# Substitutions in a nanobody designed against TolB

The target is the bacterial protein TolB.

Target sequence: MIDTSPRWNPKTGKQLAFISDRTGSPQVYIMDDDGTNVQRVLNEGGQADSPAWSPDGQFIAYTWRPAGASSSDVYIMDIATKQILQLTRGNGSNEAPAWAPDSRHITFQSNRTGRWEVWIMNIDGSSEIQVSKGGGRSPSWSK

Starting nanobody, numbered sequentially rather than by an antibody scheme: DVQLQASGGGSVQAGGSLRLSCVASQNIDDDIVLGWYRQVPGSQRERVALILDDGIVYAGSVEGRFTISRDNAKNSIYLQMNNLKPEDSAVYYCRAVDDNDYWGQGTQVTVSS

A model of the two together, with the target as the first chain:
Amino acid sequence: MIDTSPRWNPKTGKQLAFISDRTGSPQVYIMDDDGTNVQRVLNEGGQADSPAWSPDGQFIAYTWRPAGASSSDVYIMDIATKQILQLTRGNGSNEAPAWAPDSRHITFQSNRTGRWEVWIMNIDGSSEIQVSKGGGRSPSWSK
Amino acid sequence: DVQLQASGGGSVQAGGSLRLSCVASQNIDDDIVLGWYRQVPGSQRERVALILDDGIVYAGSVEGRFTISRDNAKNSIYLQMNNLKPEDSAVYYCRAVDDNDYWGQGTQVTVSS
Repeated sequence: MIDTSPRWNPKTGKQLAFISDRTGSPQVYIMDDDGTNVQRVLNEGGQADSPAWSPDGQFIAYTWRPAGASSSDVYIMDIATKQILQLTRGNGSNEAPAWAPDSRHITFQSNRTGRWEVWIMNIDGSSEIQVSKGGGRSPSWSK
Repeated sequence: DVQLQASGGGSVQAGGSLRLSCVASQNIDDDIVLGWYRQVPGSQRERVALILDDGIVYAGSVEGRFTISRDNAKNSIYLQMNNLKPEDSAVYYCRAVDDNDYWGQGTQVTVSS
């Protein structure tokens, strides 16, 4: 079962993630458990939300809508390097990532077909495959 | 420039209670992190309790015994500590994060068996 708002890096237990909109829009923050290294995951404008730690603890996935954009895409950040990789590139809005237990697949919801459906992709953004029909919205591995 | 003043520490026997207070020199309405940490000399600082925008987080060792709260009108953060144990003895530091990261000077808690 996937917790809908997992807070802690599940591998290390030494980092936490949280959402704040006190800067005017939702943003994702991470912080070490001892209070050091408070940082915003993305130092760009727009809205970032829906953080999800990979089970192996190496990545955090999130949704970002750039300022002025009408749609969102799924991103991951490598925790060790802080490098960010964009996994989806338009074609509707792509949101709410969740990790498969293997840390190699990510589900997300997308409205690219004209309605919201659940999709799955590899961790590098390749091989997007629709896995739901009839308007699925909240990807979950526990179903 | 935010200043945090922690108080309420002291000596107490195991099973007792203490209430820590932390008063900020500016309002705390918009801070993204408010909380308490503790440190024993020679050890790393450890999180005790945090108020985040999306929830309250406690260390497992204190959950059910400690309660963090805030009073925005008084620019204050509190830590109610019940059923204290000798392993809770430490210097307790309050913290507030907005655009900057501020720490209080600390207040000593000593729990004797």

All structures and binding outcomes here are computed, not measured.

## Step 1: Leu52Tyr/Asp101Phe

Binder Leu52 in CDR2 rests against TolB Phe18, and Asp101 in CDR3 grazes TolB Gly35. The predicted binding verdict is much worse than for the starting design, which remains the running best. No reliable pose emerges. Tyrosine may crowd Phe18, though either substitution could be responsible.

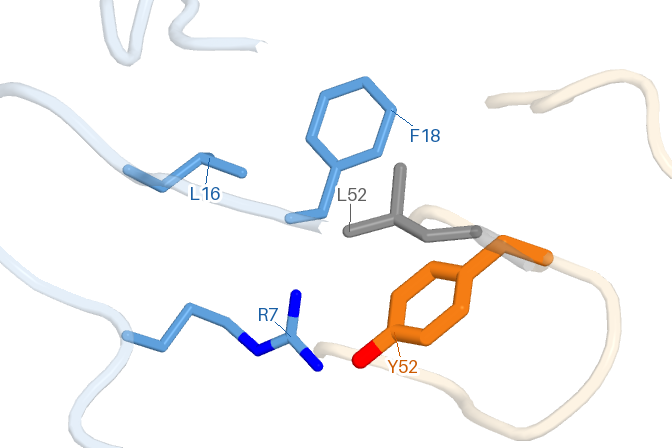
Leu52Tyr overlaid on the earlier pose, with the old side chain gray, the new one orange, and TolB Arg7, Leu16 and Phe18 blue. These views use one predicted model apiece and draw its polar contacts as dashes; only those that persist from model to model count as bonds in the text.

## Step 2: Ile32His/Asp54Leu/Val57Tyr

Binder Ile32 in CDR1 contacts TolB Phe18, Ser20, Arg22 and Tyr29. In CDR2, Asp54 forms a salt bridge with TolB Arg7 and a hydrogen bond to its Ile19 backbone, while Val57 lies against TolB Arg7 and Trp8. Modelled engagement of the target wanes sharply. The variant cannot be placed confidently, plausibly in part because leucine can make neither of the aspartate side chain's polar interactions.

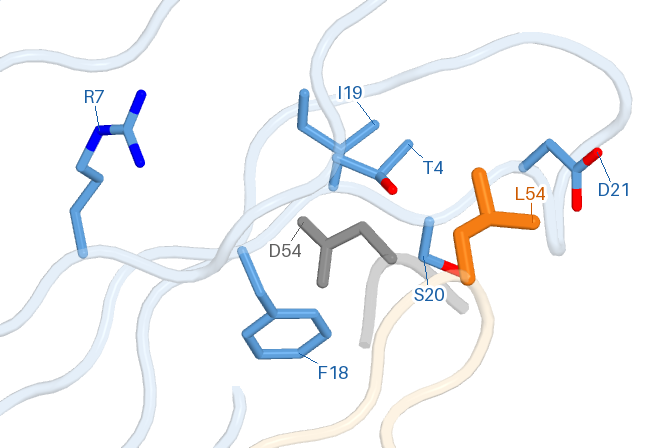
Asp54Leu beside TolB Arg7, Phe18 and Ile19.

## Step 3: Ile32Thr/Asp54Ser

Small polar residues replace binder Ile32 and Asp54, both of which touch TolB Phe18. Predicted affinity worsens greatly, and the pose is uncertain. Serine can hydrogen-bond but carries no charge to pair with TolB Arg7, and threonine may offer Phe18 too little nonpolar surface.

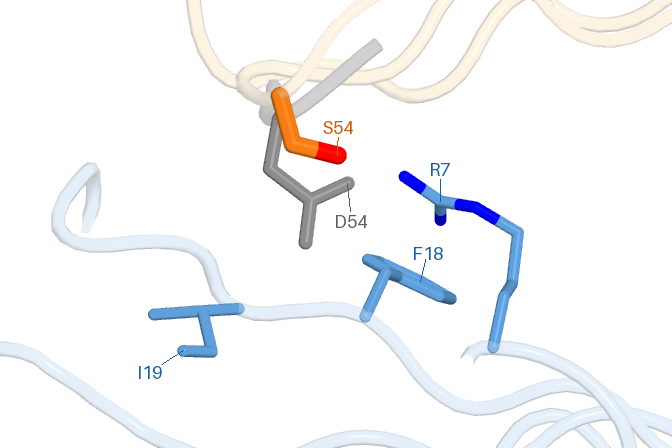
Asp54Ser overlaid on the earlier pose, with TolB Arg7, Phe18 and Ile19.

## Step 4: Ile32Val/Leu50Thr/Gly55Phe

Binder Ile32 shortens beside TolB Phe18. In CDR2, Leu50 lightly touches TolB Leu16 and Met31, and Gly55 skims TolB Arg7. In this binder, the combination is expected to reduce binding severely. There is no dependable pose to explain why, although replacing a flexible glycine could distort the loop carrying binder Asp54.

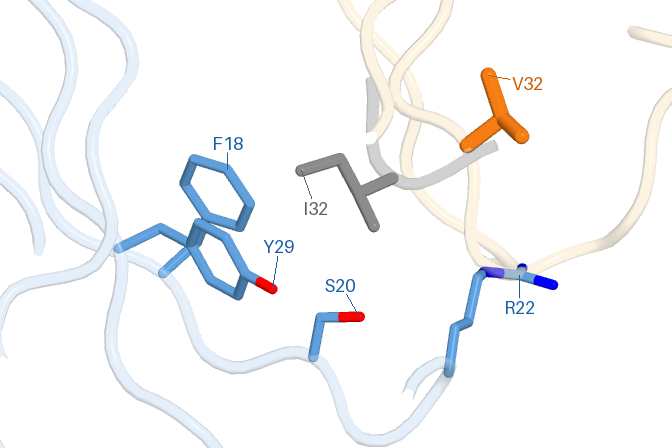
Ile32Val overlaid on the earlier pose, with TolB Phe18, Ser20, Arg22 and Tyr29.

## Step 5: Asp30Gln/Leu52Val/Asp54Val

Binder Asp30 in CDR1 pairs with TolB Arg22, Leu52 meets TolB Phe18, and Asp54 pairs with TolB Arg7. The variant is predicted to bind far less strongly than the running best. Its placement is unresolved, but removing acidic partners from both arginines is a likely cost.

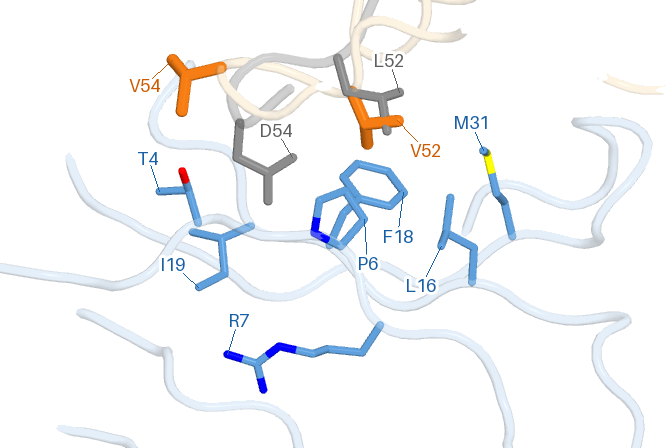
Leu52Val/Asp54Val near TolB Arg7, Leu16, Phe18 and Ile19.

## Step 6: Ile32Asp/Leu52Trp

Binder Ile32 and Leu52 both present aliphatic surfaces to TolB Phe18. The computed verdict is much weaker binding, with no credible pose. A carboxylate beside the aromatic ring may be costly to bury, and tryptophan may be too bulky.

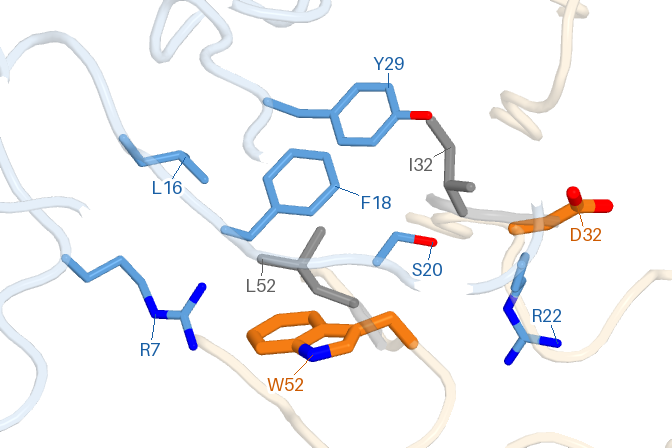
Ile32Asp/Leu52Trp overlaid on the earlier pose, with TolB Phe18, Arg22 and Tyr29.

## Step 7: Asp29Tyr/Asp31Val/Asp53Ser

Binder Asp29 and Asp31 in CDR1 hydrogen-bond through their backbones to TolB Arg22. Asp53 in CDR2 forms a salt bridge with that arginine and a hydrogen bond with TolB Ser20. Predicted engagement wanes, so the starting design is still the running best.

Tyr29 has no stable contact, Val31 only brushes the target, and Ser53 touches Ser20 without the hydrogen bond. Binder Ile32 also leaves TolB Phe18. These losses seem to outweigh new packing elsewhere, including binder Val33 against TolB Met31.

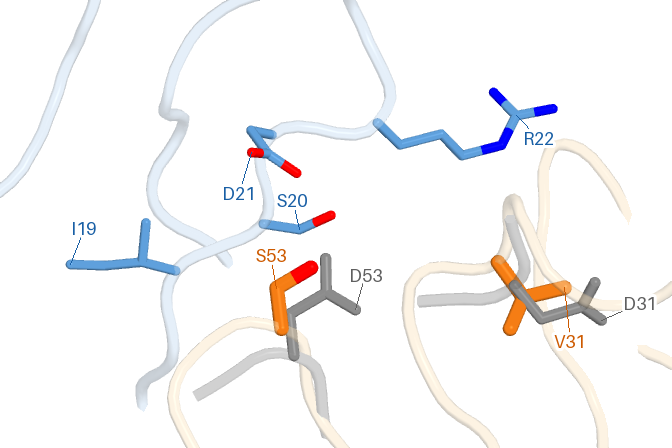
Asp31Val/Asp53Ser beside TolB Ser20, Asp21 and Arg22.

## Step 8: Asp31Trp/Arg95Leu/Asp101Lys

Binder Asp31 bonds through its backbone to TolB Arg22. In CDR3, Arg95 hydrogen-bonds to the backbone of TolB Gly35, which Asp101 grazes. Predicted affinity improves, and this variant becomes the running best.

The new residues make little contact: Trp31 has no lasting partner, Leu95 skims Gly35, and Lys101 skims TolB Gly35 and Thr36. However, the binder's framework Tyr37 gains hydrogen bonds to the backbone of TolB Asp33 and Gly35, and binder Val33 reaches TolB Met31. The benefit may come from this adjusted seating, even though binder Asp29 and Asp53 lose their bonds to Arg22. No one substitution can be credited.

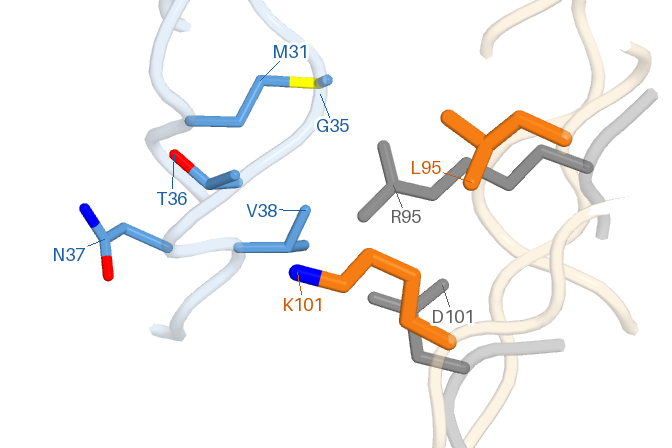
Arg95Leu/Asp101Lys near TolB Met31, Gly35, Thr36 and Val38.

## Step 9: Leu50Arg/Asp54Leu

Binder Leu50 now rests on TolB Met31, while Asp54 still bonds to TolB Arg7 and Ile19. The pair is computed to reduce binding drastically, leaving no trustworthy pose. Putting a charge against methionine and a hydrocarbon against arginine probably mismatches both sites.

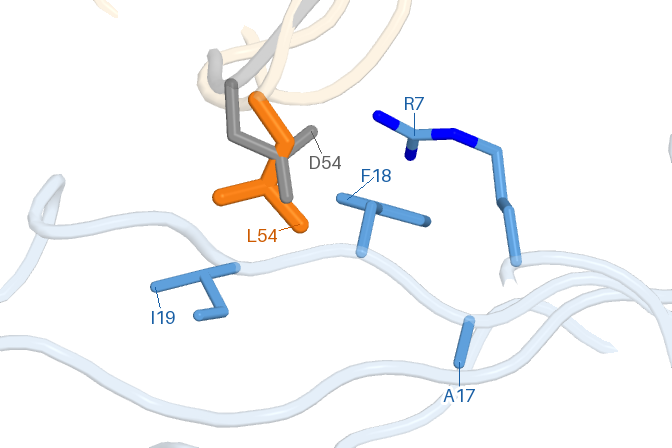
Asp54Leu overlaid on the earlier pose, with TolB Arg7, Phe18 and Ile19.

## Step 10: Asp30Thr/Asp99Leu

In the running best, Asp30 only brushes TolB Arg22, whereas Asp99 in CDR3 forms a salt bridge with it. The variant is expected to bind less strongly and is set aside. Thr30 keeps the faint contact, Leu99 has no stable one, and binder Trp31 gains a backbone hydrogen bond to Arg22. Less negative charge around that arginine may explain the decline.

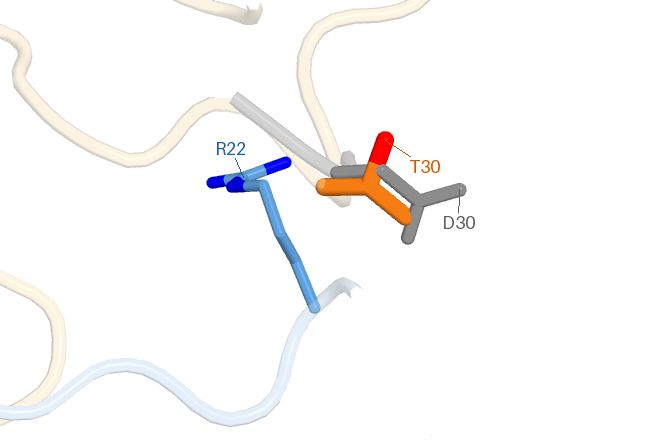
Asp30Thr beside TolB Arg22.

## Step 11: Asp54Ser/Asp99Ile/Lys101Asp

Binder Asp54 and Asp99 pair with TolB Arg7 and Arg22 respectively, and Lys101 lightly touches TolB Gly35 and Thr36. The modelled verdict is a large loss of binding. The new contacts are uncertain, but as in step 5, both arginines lose a possible acidic partner, which could account for it.

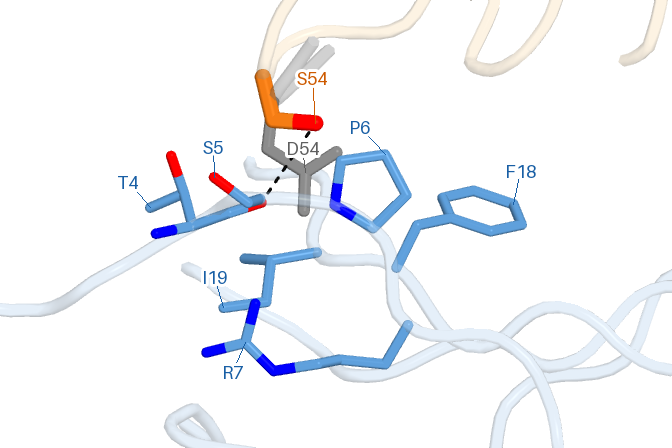
Asp54Ser near TolB Pro6, Arg7, Phe18 and Ile19.

## Step 12: Val33Lys/Asp53Tyr/Asp54Tyr

Binder Val33 in CDR1 sits against TolB Phe18 and Met31, Asp53 hydrogen-bonds to TolB Ser20, and Asp54 pairs with TolB Arg7. Computed engagement falls steeply, and no convincing pose remains. Lysine probably suits the nonpolar patch poorly, and tyrosines may not fit where short acids make polar bonds.

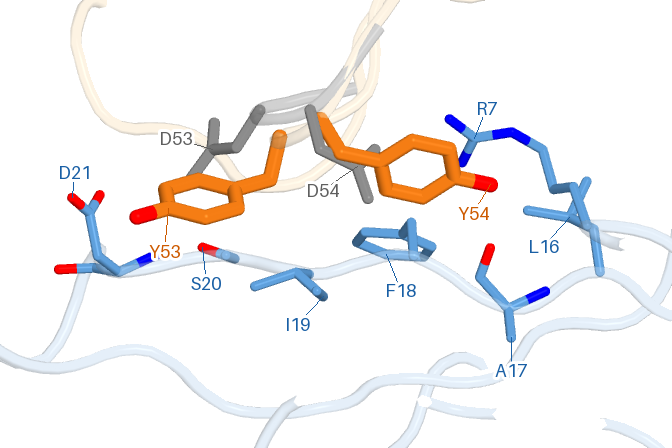
Asp53Tyr/Asp54Tyr overlaid on the earlier pose, with TolB Arg7, Phe18, Ile19 and Ser20.

## Step 13: Val97Ala/Lys101Asp

In the binder's CDR3, Val97 contacts TolB Val38. Lys101, which skims TolB Gly35 and Thr36, reverts to the starting residue. Predicted affinity improves, making this the running best.

Ala97 only grazes Gly35 and Val38, and Asp101 settles against Thr36. Binder Val33 now reaches Val38, and the backbones of binder Asp29 and Trp31 bond to TolB Arg22, although binder Asp99 loses its salt bridge there. The smaller alanine may let CDR1 sit closer, but its effect cannot be separated from the charge reversal.

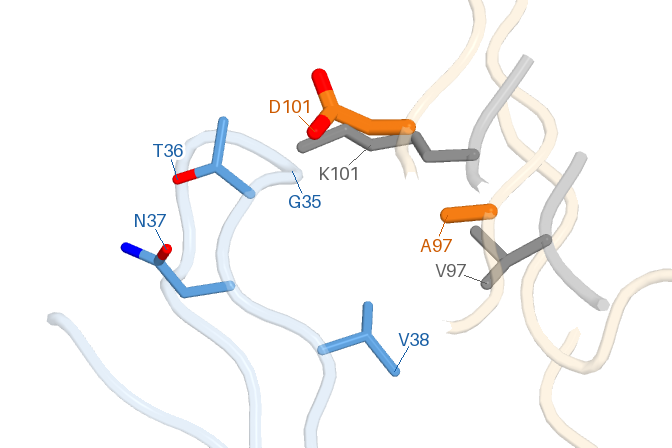
Val97Ala/Lys101Asp beside TolB Gly35, Thr36, Asn37 and Val38.

## Step 14: Ile32Lys/Leu50Met/Ala97Gly

Binder Ile32 lies among TolB Phe18, Arg22, Tyr29 and Val38. Leu50 meets TolB Met31, and Ala97 brushes TolB Gly35 and Val38. These substitutions are predicted to reduce binding greatly, with no well-defined pose. One possible cause is lysine's charge in a largely nonpolar site bordered by arginine.

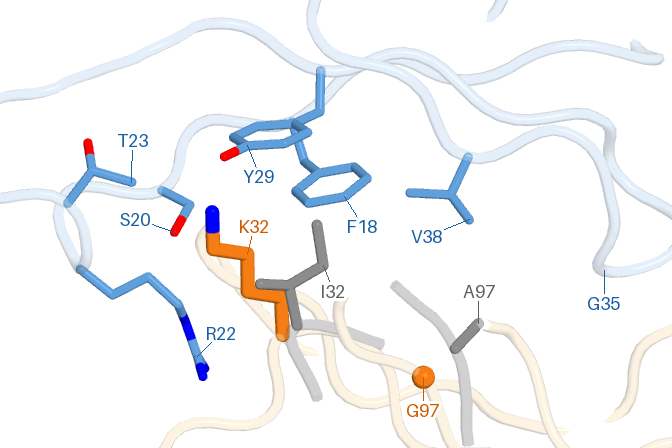
Ile32Lys/Ala97Gly overlaid on the earlier pose, with TolB Phe18, Arg22, Tyr29 and Val38.

## Step 15: Ile32Arg/Asp54Tyr

Binder Ile32 and Asp54 both contact TolB Phe18, and Asp54 also bonds to TolB Arg7 and Ile19. As modelled, the variant binds far less strongly than the running best and is not kept. Its pose is unreliable; it probably sacrifices both nonpolar packing and the salt bridge.

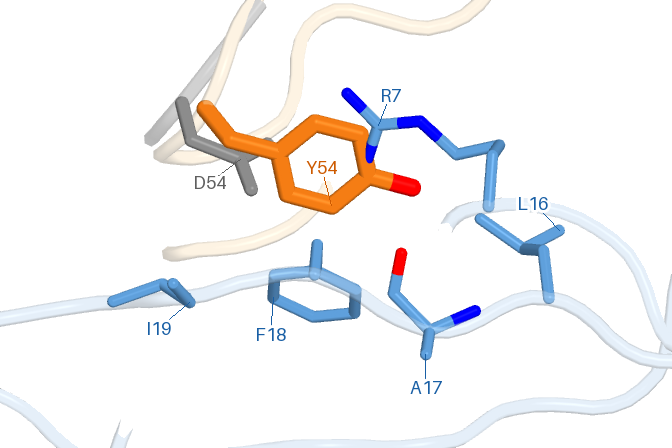
Asp54Tyr overlaid on the earlier pose, with TolB Arg7, Phe18 and Ile19.

## Asp31Trp/Arg95Leu/Val97Ala and what TolB favors

The overall best design comes from step 13. It has a confidently modelled interface and is predicted to bind far better than the start.

Final sequence: DVQLQASGGGSVQAGGSLRLSCVASQNIDDWIVLGWYRQVPGSQRERVALILDDGIVYAGSVEGRFTISRDNAKNSIYLQMNNLKPEDSAVYYCLAADDNDYWGQGTQVTVSS

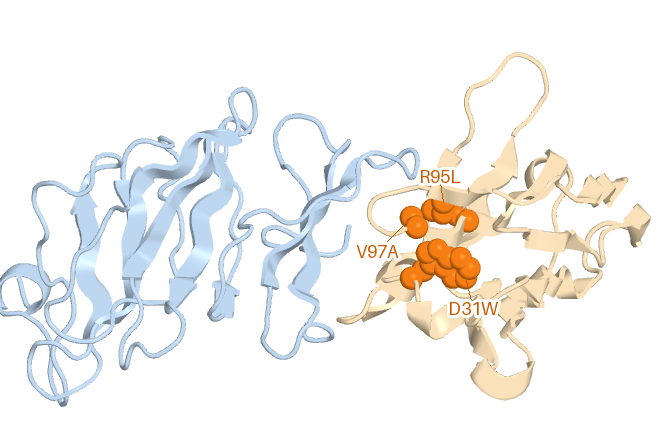
The final complex, with TolB pale blue, the binder pale orange, and the Asp31Trp/Arg95Leu/Val97Ala side chains as orange spheres.

Every step combines substitutions, so preferences at single positions are inferences. The predictions favor an aliphatic center of binder Ile32, Val33, Leu50 and Leu52 over TolB Phe18, Tyr29, Met31 and Val38. Beside it they favor short acids: binder Asp54 for TolB Arg7 and the Ile19 backbone, and binder Asp53 for TolB Ser20 and Arg22, with the CDR1 backbone also holding that arginine.

The framework contributes too, though it is never varied: binder Tyr37 bonds to the backbone of TolB Asp33 and Gly35, and binder Arg47 pairs with Asp33. Near this TolB loop, the favored CDR3 combination is Leu95, Ala97 and Asp101.

The predictions argue against adding charge or bulky rings to the aliphatic center and against stripping acids from around the target's arginines. Every variant that replaces binder Ile32, Leu52 or Asp54 fares far worse, while the computed gains come from keeping these residues and adjusting the edge of the interface.